The target is the small ribosomal subunit protein bS20 from Cytomitobacter. Its site is a mostly helical surface with a few loop residues, and the binder is an antibody Fv.

Target sequence: MANHTATKKRIRRDLKVRKSNKHDMSKLRTVVKSLKKSIENKENNADLFRKTQAYISKCGQKRIIHPANADRKISKLSKMFHSTV

Starting Fv: VH: EVQLQESGPSLVKPSQTLSLTCSVTGDSKKRRYRSWIRKFPGNKLEYMGYITRSGSPYYHPSLKSRISITRDTSKNQHYLQLSSVTTEDTATYYCANYTGDYWGEGTLVTVSA VL: DIVLTQSPATLSVTPGDSVSLSCRASQSVYSLLHWYQQKSHESPRLLIKYANTLQSGIPSRFSGSGSGTDFTLSINSVETEDFGMYFCQQIFGDPWTFGGGTKLEIK

The predicted pose of the binder on its target:
Amino acid sequence: MANHTATKKRIRRDLKVRKSNKHDMSKLRTVVKSLKKSIENKENNADLFRKTQAYISKCGQKRIIHPANADRKISKLSKMFHSTV
Amino acid sequence: EVQLQESGPSLVKPSQTLSLTCSVTGDSKKRRYRSWIRKFPGNKLEYMGYITRSGSPYYHPSLKSRISITRDTSKNQHYLQLSSVTTEDTATYYCANYTGDYWGEGTLVTVSA
Amino acid sequence: DIVLTQSPATLSVTPGDSVSLSCRASQSVYSLLHWYQQKSHESPRLLIKYANTLQSGIPSRFSGSGSGTDFTLSINSVETEDFGMYFCQQIFGDPWTFGGGTKLEIK
């Protein structure tokens, strides 16, 4: 029979990781939304742009999103921002 | 056609402040991000910083304590001040737009006693 | 700082040759890399934005490729006007940095 203690440890670890990833995904969506709104309003906020890029990159490194998805987001948002400045 | 032109002294003594002006013509967007870049002897380029649409500057971290980038939108000009210069600041100085589409002709500034 | 290493430092070719210039980043810069040409006594000229987007007015013999850490500028059938310095620039990390350049010269 499988080790009941090992199964419980795996379940607790999975729940902890899922909660952390949900938090990071929510923050990522909020930051990207804020940047897109800033661009639409022609606020040209270079500081927000640079911080958003760094956070997306960090999320890719942490595998919160796939590294290829991080690449696409960074490239797309950079082109969007630079078209306004 | 957008044109940028640097002006200022070509010789500066150590410990003094290097001051340059960039004049922009042919660009109706007078609040476009503007930047300064320099090229050292030996072909090393350094992006020094820029001034944003709101007028807030952004500086290369190694220069932050002694650089100032400002602008006058009514004249379509932006300015570089680099304080406490040494011979290591000898370079050709360029003004440009933020994304590098337009560059000035460049001006050589020599720092020498 | 993100270091961009360009190779070779000097590339000697005959007009008509096709060449590739390399730019390697010390960490991923995604696709946020530009290529510039600088001829003697001129200011830099932007050739390629975002690794592969050819700029208006640049001959179609120029192209760019790569992402992440490895980037290439290609010139099909080099013309005499193409000789000079070529620089890559990353616009991802703070500060923005340039490579040391590749000199393209006539053999």

All structures and outcomes here are computed predictions, untested by experiment. Binder residues carry H: or L: for the heavy or light chain, and unprefixed residues are the target's. Numbering runs sequentially along each chain, without an antibody scheme.

Initially, the heavy chain meets Asn44, Ala46, Arg50, Phe81, His82 and Val85. The light chain covers Arg50, Gln53, Ser57 and the face from Asp71 to His82. Each variant is built on the best design so far, the incumbent, and compared with it.

## L:Tyr30 and L:Tyr50

Q: Which way does predicted affinity shift with L:tyrosine 30 to asparagine plus L:tyrosine 50 to leucine?

A: Downward, so the incumbent stays. L:Tyr30 hydrogen-bonds to Ser57 and lies against Asp71 and Ile74, while L:Tyr50 rests on Lys79 and hydrogen-bonds to His82. The variant cannot be placed reliably. Shorter side chains may leave these patches uncovered, but neither mutation can be blamed alone.

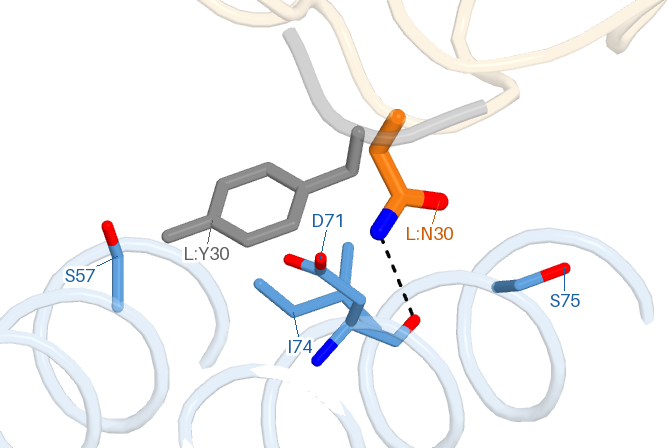
L:tyrosine 30 to asparagine, with the old side chain gray, the new one orange, and target Ser57, Asp71, Ile74 and Ser75 blue. The close-ups each come from a single predicted structure, whose polar contacts are dashed; only those that persist from model to model count as bonds in the text.

## L:Asp94

Q: Is the L:aspartate 94 to serine variant expected to lose affinity?

A: Yes, predicted affinity falls, and the aspartate stays. It forms a salt bridge with Arg50 that neutral serine cannot reproduce. That probably explains the loss, although the variant's geometry is uncertain.

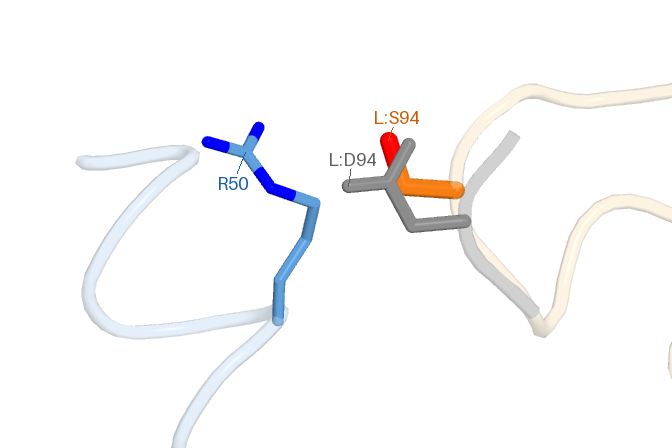
L:aspartate 94 to serine, with target Arg50.

## H:Tyr50

Q: What's the predicted binding outcome of H:tyrosine 50 to phenylalanine?

A: An improvement, giving a new incumbent. The ring contacts Ala46 with or without its hydroxyl. Elsewhere, H:Tyr58 gains contact with Ala46 and Asp47, and L:Asp94 settles against Arg50. Removing a hydroxyl that makes no hydrogen bond to the target may let its neighbours fit more closely.

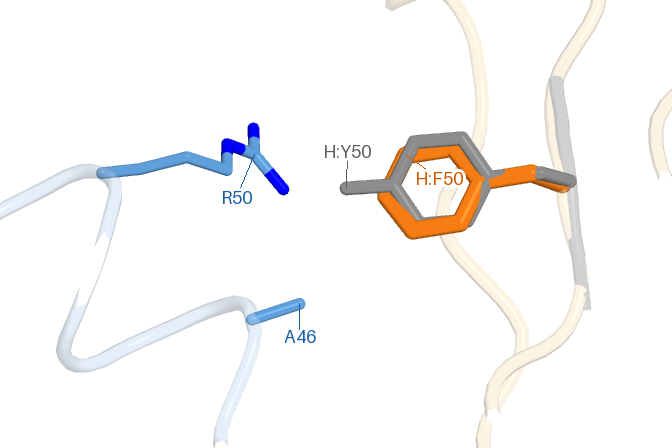
H:tyrosine 50 to phenylalanine, with target Ala46 and Arg50.

## L:Ile91

Q: In what direction, if any, would L:isoleucine 91 to tyrosine move modelled binding?

A: Sharply downward, and the mutation is dropped. The isoleucine only grazes Ser78 and His82, and the variant yields no dependable arrangement. Such faint contacts do not explain the loss; perhaps the larger ring lacks room.

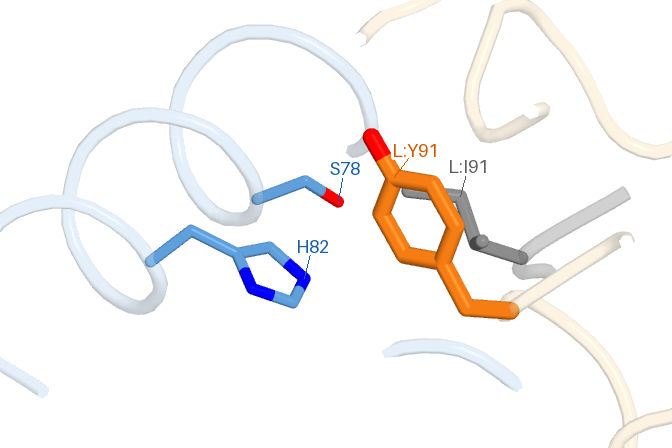
L:isoleucine 91 to tyrosine, with target Ser78 and His82.

## H:Arg53 and H:Thr99

Q: Which way does computed affinity shift with H:arginine 53 to lysine plus H:threonine 99 to glutamine?

A: Far downward, so neither is kept. In the incumbent, H:Arg53 hydrogen-bonds to the Thr84 backbone and H:Thr99 touches His82. The new contacts cannot be read with confidence. Lysine may miss arginine's bonding geometry, or glutamine may crowd His82, but the effects are not separated.

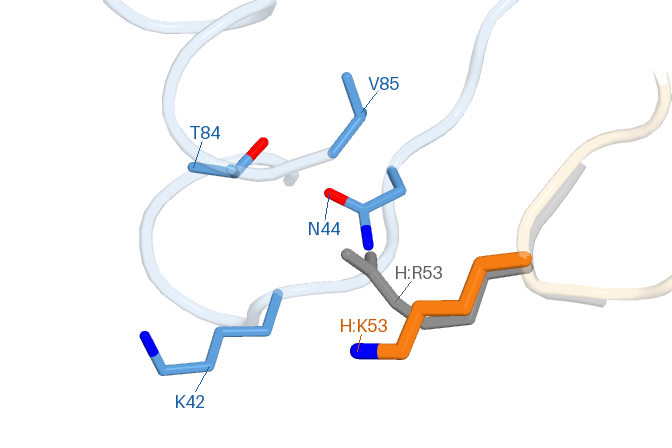
H:arginine 53 to lysine, with target Lys42, Asn44, Thr84 and Val85.

## L:Phe92

Q: Does the L:phenylalanine 92 to isoleucine variant lose predicted affinity?

A: Yes, a great deal, and the incumbent stands. The phenylalanine spans Gln53, Ser57 and Ile74, whereas the variant has no trustworthy placement. Hydrophobicity alone seems insufficient: a branched side chain probably cannot cover the same surface as a flat ring.

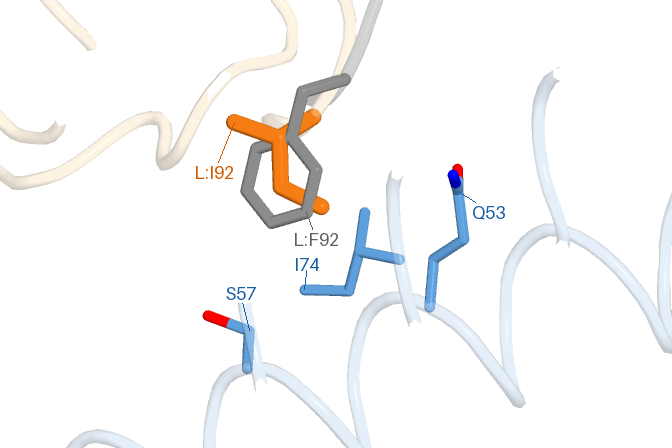
L:phenylalanine 92 to isoleucine, with target Gln53, Ser57 and Ile74.

## H:Tyr33

Q: What's the modelled binding outcome of H:tyrosine 33 to tryptophan?

A: An improvement, carried forward alongside H:Phe50. Tyrosine hydrogen-bonds to the Asn44 backbone and touches Phe81 and Val85. Tryptophan gives up that bond but lies against Asn44, Ala46, Phe81 and Val85. Its broader ring apparently suits this largely nonpolar patch, even though H:Tyr98 loses contact with Phe81, and H:Thr99 with His82.

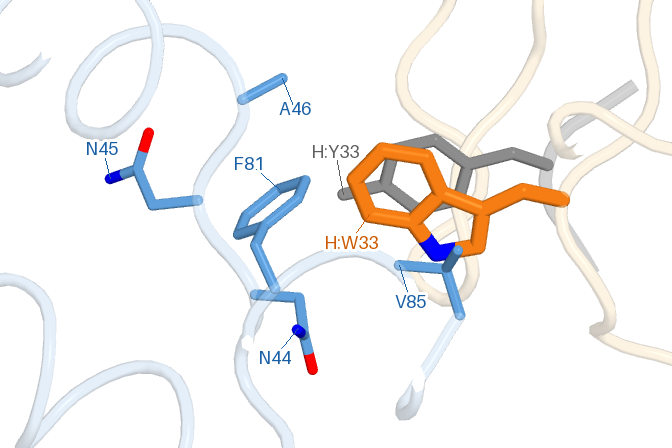
H:tyrosine 33 to tryptophan, with target Asn44, Ala46, Phe81 and Val85.

## L:Leu32

Q: Where, if anywhere, would L:leucine 32 to histidine move predicted binding?

A: Steeply downward, so leucine remains. Histidine keeps leucine's contacts with Ile74 and Ser78 and adds hydrogen bonds to Gln53 and Ser78. However, H:Tyr58 loses its hydrogen bond to Asp47, and L:Tyr50 leaves Lys79. The new bonds may not repay those losses and the cost of burying a polar ring beside Ile74.

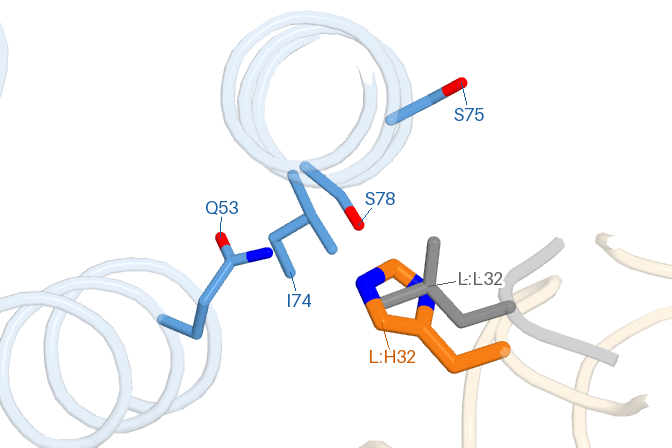
L:leucine 32 to histidine, with target Gln53, Ile74, Ser75 and Ser78.

## L:Tyr50 and L:Asp94

Q: Which way is affinity expected to shift with L:tyrosine 50 to arginine plus L:aspartate 94 to serine?

A: Downward by a wide margin, and both are discarded. Where tyrosine rests against Lys79, arginine brings one positive charge near another. Serine gives up the salt bridge and scarcely reaches Arg50, and the H:Tyr58 bond to Asp47 disappears. Repulsion plausibly compounds the lost attraction.

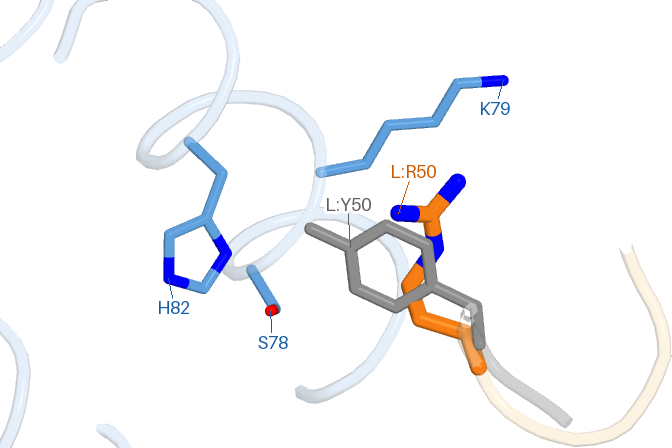
L:tyrosine 50 to arginine, with target Ser78, Lys79 and His82.

## L:Tyr30 and L:Asp94

Q: Does combining L:tyrosine 30 to histidine with L:aspartate 94 to serine cost predicted affinity?

A: No, predicted affinity rises, and both enter the incumbent. Histidine preserves the Ser57 hydrogen bond and Ile74 contact, and turns simple contact with Asp71 into a hydrogen bond. Serine stays against Arg50, hydrogen-bonding in place of the salt bridge. L:Tyr50 gains a bond to Ser78, while H:Phe50 draws away from Ala46 and Arg50. Since serine alone does worse in an earlier background, histidine may drive the gain, but no variant isolates it.

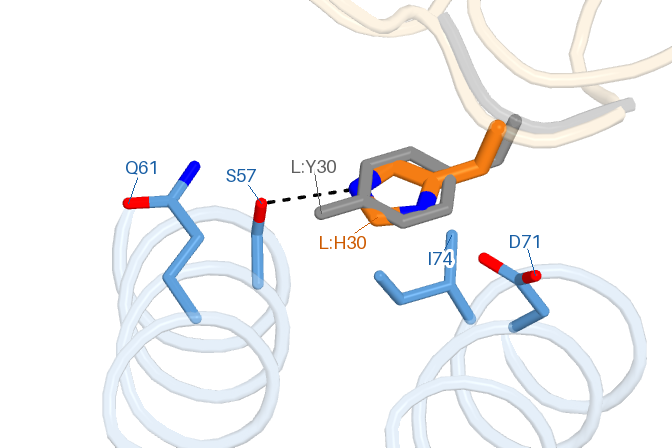
L:tyrosine 30 to histidine, with target Ser57, Gln61, Asp71 and Ile74.

## L:Phe92

Q: What's the computed binding outcome of L:phenylalanine 92 to asparagine?

A: A large reduction, so phenylalanine stays. Asparagine hydrogen-bonds to Gln53 through backbone and side chain, but the ring's packing across Gln53, Ser57 and Ile74 vanishes. L:His30 moves against Asp71, and L:Tyr50 loses its Ser78 bond. As with isoleucine, the missing aromatic surface is the likely cause.

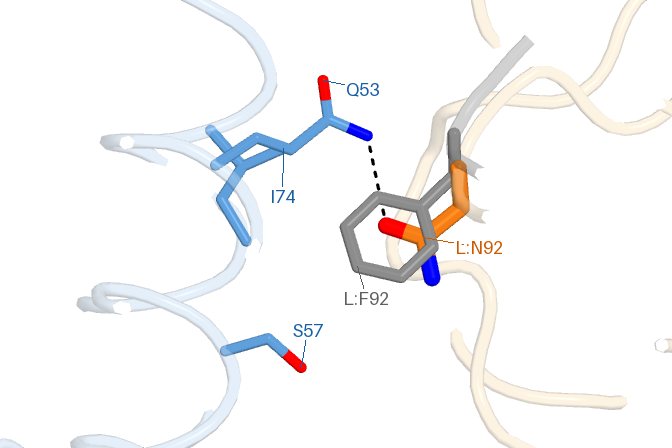
L:phenylalanine 92 to asparagine, with target Gln53, Ser57 and Ile74.

## H:Ser56

Q: In what direction, if any, would H:serine 56 to threonine move predicted binding?

A: It stays about where it is, and the incumbent is retained. Neither residue touches the target consistently, so the added methyl presumably has nothing to engage.

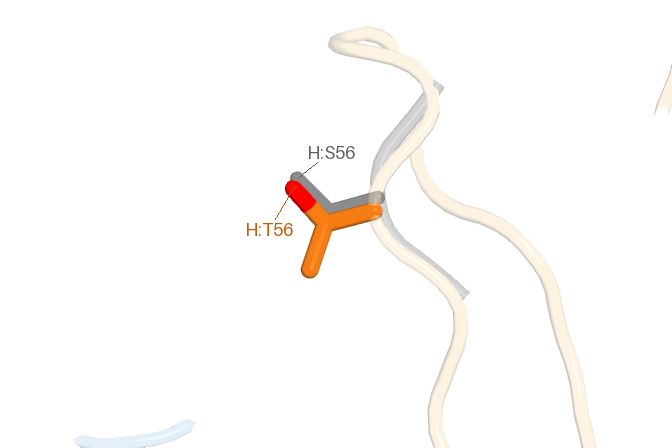
H:serine 56 to threonine, with no target residue near enough to draw.

## H:Arg32

Q: Which way does modelled affinity shift with H:arginine 32 to lysine?

A: Neither way appreciably, so arginine remains. Both residues merely brush Val85, and the exchange preserves the positive charge.

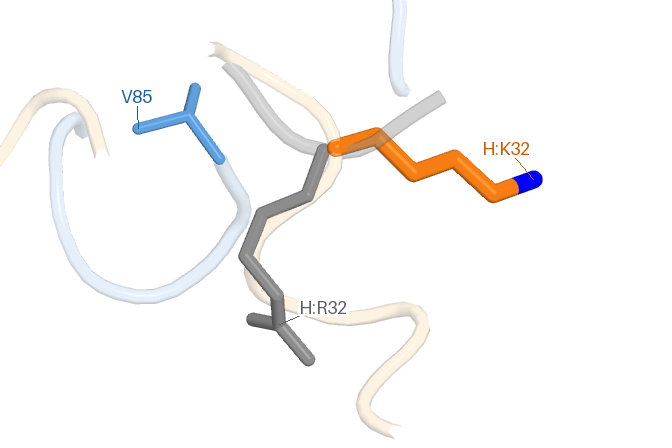
H:arginine 32 to lysine, with target Val85.

## H:Arg32 again

Q: Is the H:arginine 32 to serine variant expected to lose affinity?

A: No, predicted affinity is roughly preserved, and the incumbent holds. The glancing contact with Val85 becomes a hydrogen bond between backbones, and H:Thr99 regains His82, without evident benefit. Together with lysine, this suggests that side-chain length and charge matter little here.

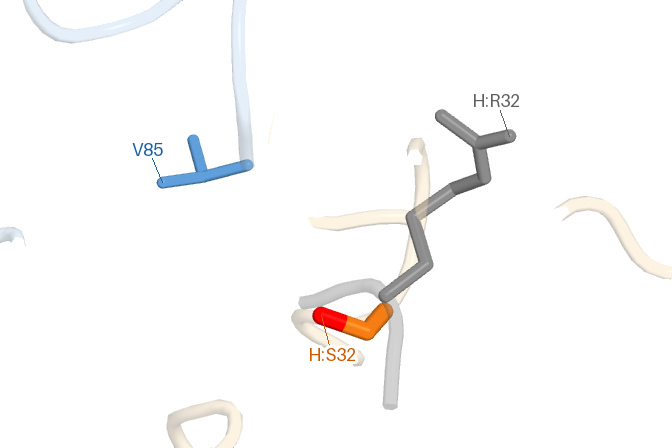
H:arginine 32 to serine, with target Val85.

## H:Phe50

Q: What's the predicted binding outcome of H:phenylalanine 50 to threonine?

A: A reduction, so the ring is kept. By now phenylalanine only skims Arg50, and threonine makes no lasting target contact. Yet the hydrogen bonds from H:Tyr58 to Asp47 and from L:Tyr50 to Ser78 disappear, suggesting that the ring supports the interface indirectly.

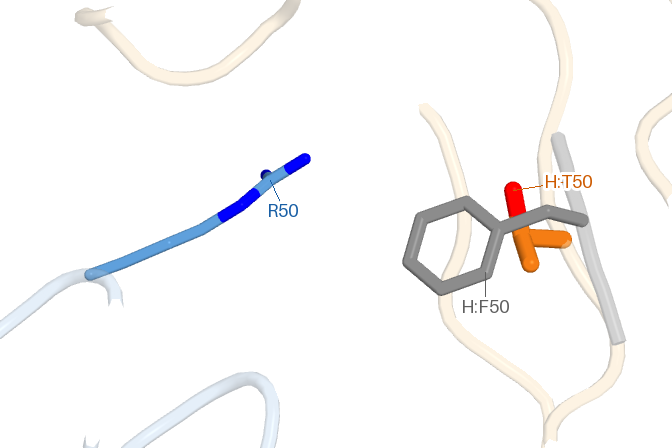
H:phenylalanine 50 to threonine, with target Arg50.

## L:Tyr50

Q: In what direction, if any, would L:tyrosine 50 to glutamine move computed binding?

A: In no clear direction, and tyrosine stays. Tyrosine hydrogen-bonds to Ser78 and His82, glutamine to Ser75 and Ser78, and both lie against Lys79. One neutral hydrogen-bonding side chain apparently substitutes for the other.

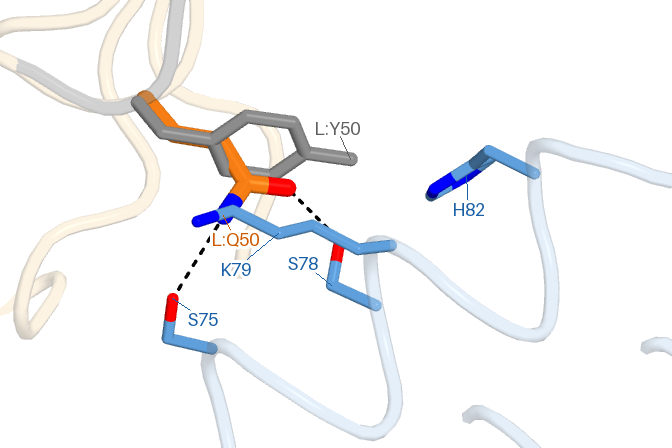
L:tyrosine 50 to glutamine, with target Ser75, Ser78, Lys79 and His82.

## What the target wants

The best design, predicted to be far better than the start, carries H:Trp33, H:Phe50, L:His30 and L:Ser94, and its interface is modelled with confidence.

Final Fv: VH: EVQLQESGPSLVKPSQTLSLTCSVTGDSKKRRWRSWIRKFPGNKLEYMGFITRSGSPYYHPSLKSRISITRDTSKNQHYLQLSSVTTEDTATYYCANYTGDYWGEGTLVTVSA VL: DIVLTQSPATLSVTPGDSVSLSCRASQSVHSLLHWYQQKSHESPRLLIKYANTLQSGIPSRFSGSGSGTDFTLSINSVETEDFGMYFCQQIFGSPWTFGGGTKLEIK

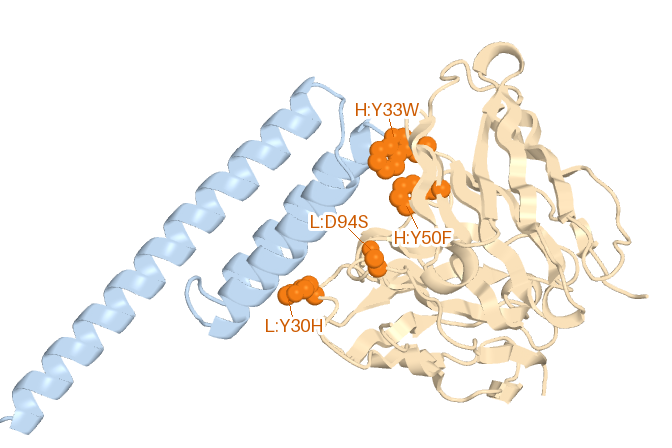
The final complex, with the target pale blue, the binder pale orange and side chains differing from the start as orange spheres.

On the heavy chain, the predictions favor a broad aromatic, H:Trp33, over Asn44, Ala46, Phe81 and Val85, and a supporting ring without a hydroxyl, H:Phe50. Around them, H:Arg53 hydrogen-bonds to Asn44 and the backbones of Lys42 and Thr84, H:Tyr58 bonds to Asp47, and H:Tyr98 covers His82 and Val85. H:Arg32 and H:Ser56 appear tolerant of change.

On the light chain, they favor nonpolar cover for Ile74 from L:Leu32 and the ring of L:Phe92. They also favor L:His30 bonding to Ser57 and Asp71, paired with L:Ser94 at Arg50; the serine appears in an improvement only in that pairing. Beside Ser78 and Lys79, L:Tyr50 or a glutamine supplies suitable neutral hydrogen bonding.

The predictions argue against positive charge beside Lys79, a bulky ring in place of L:Ile91, and making the side chains at L:Leu32 or L:Phe92 polar, even when new hydrogen bonds form.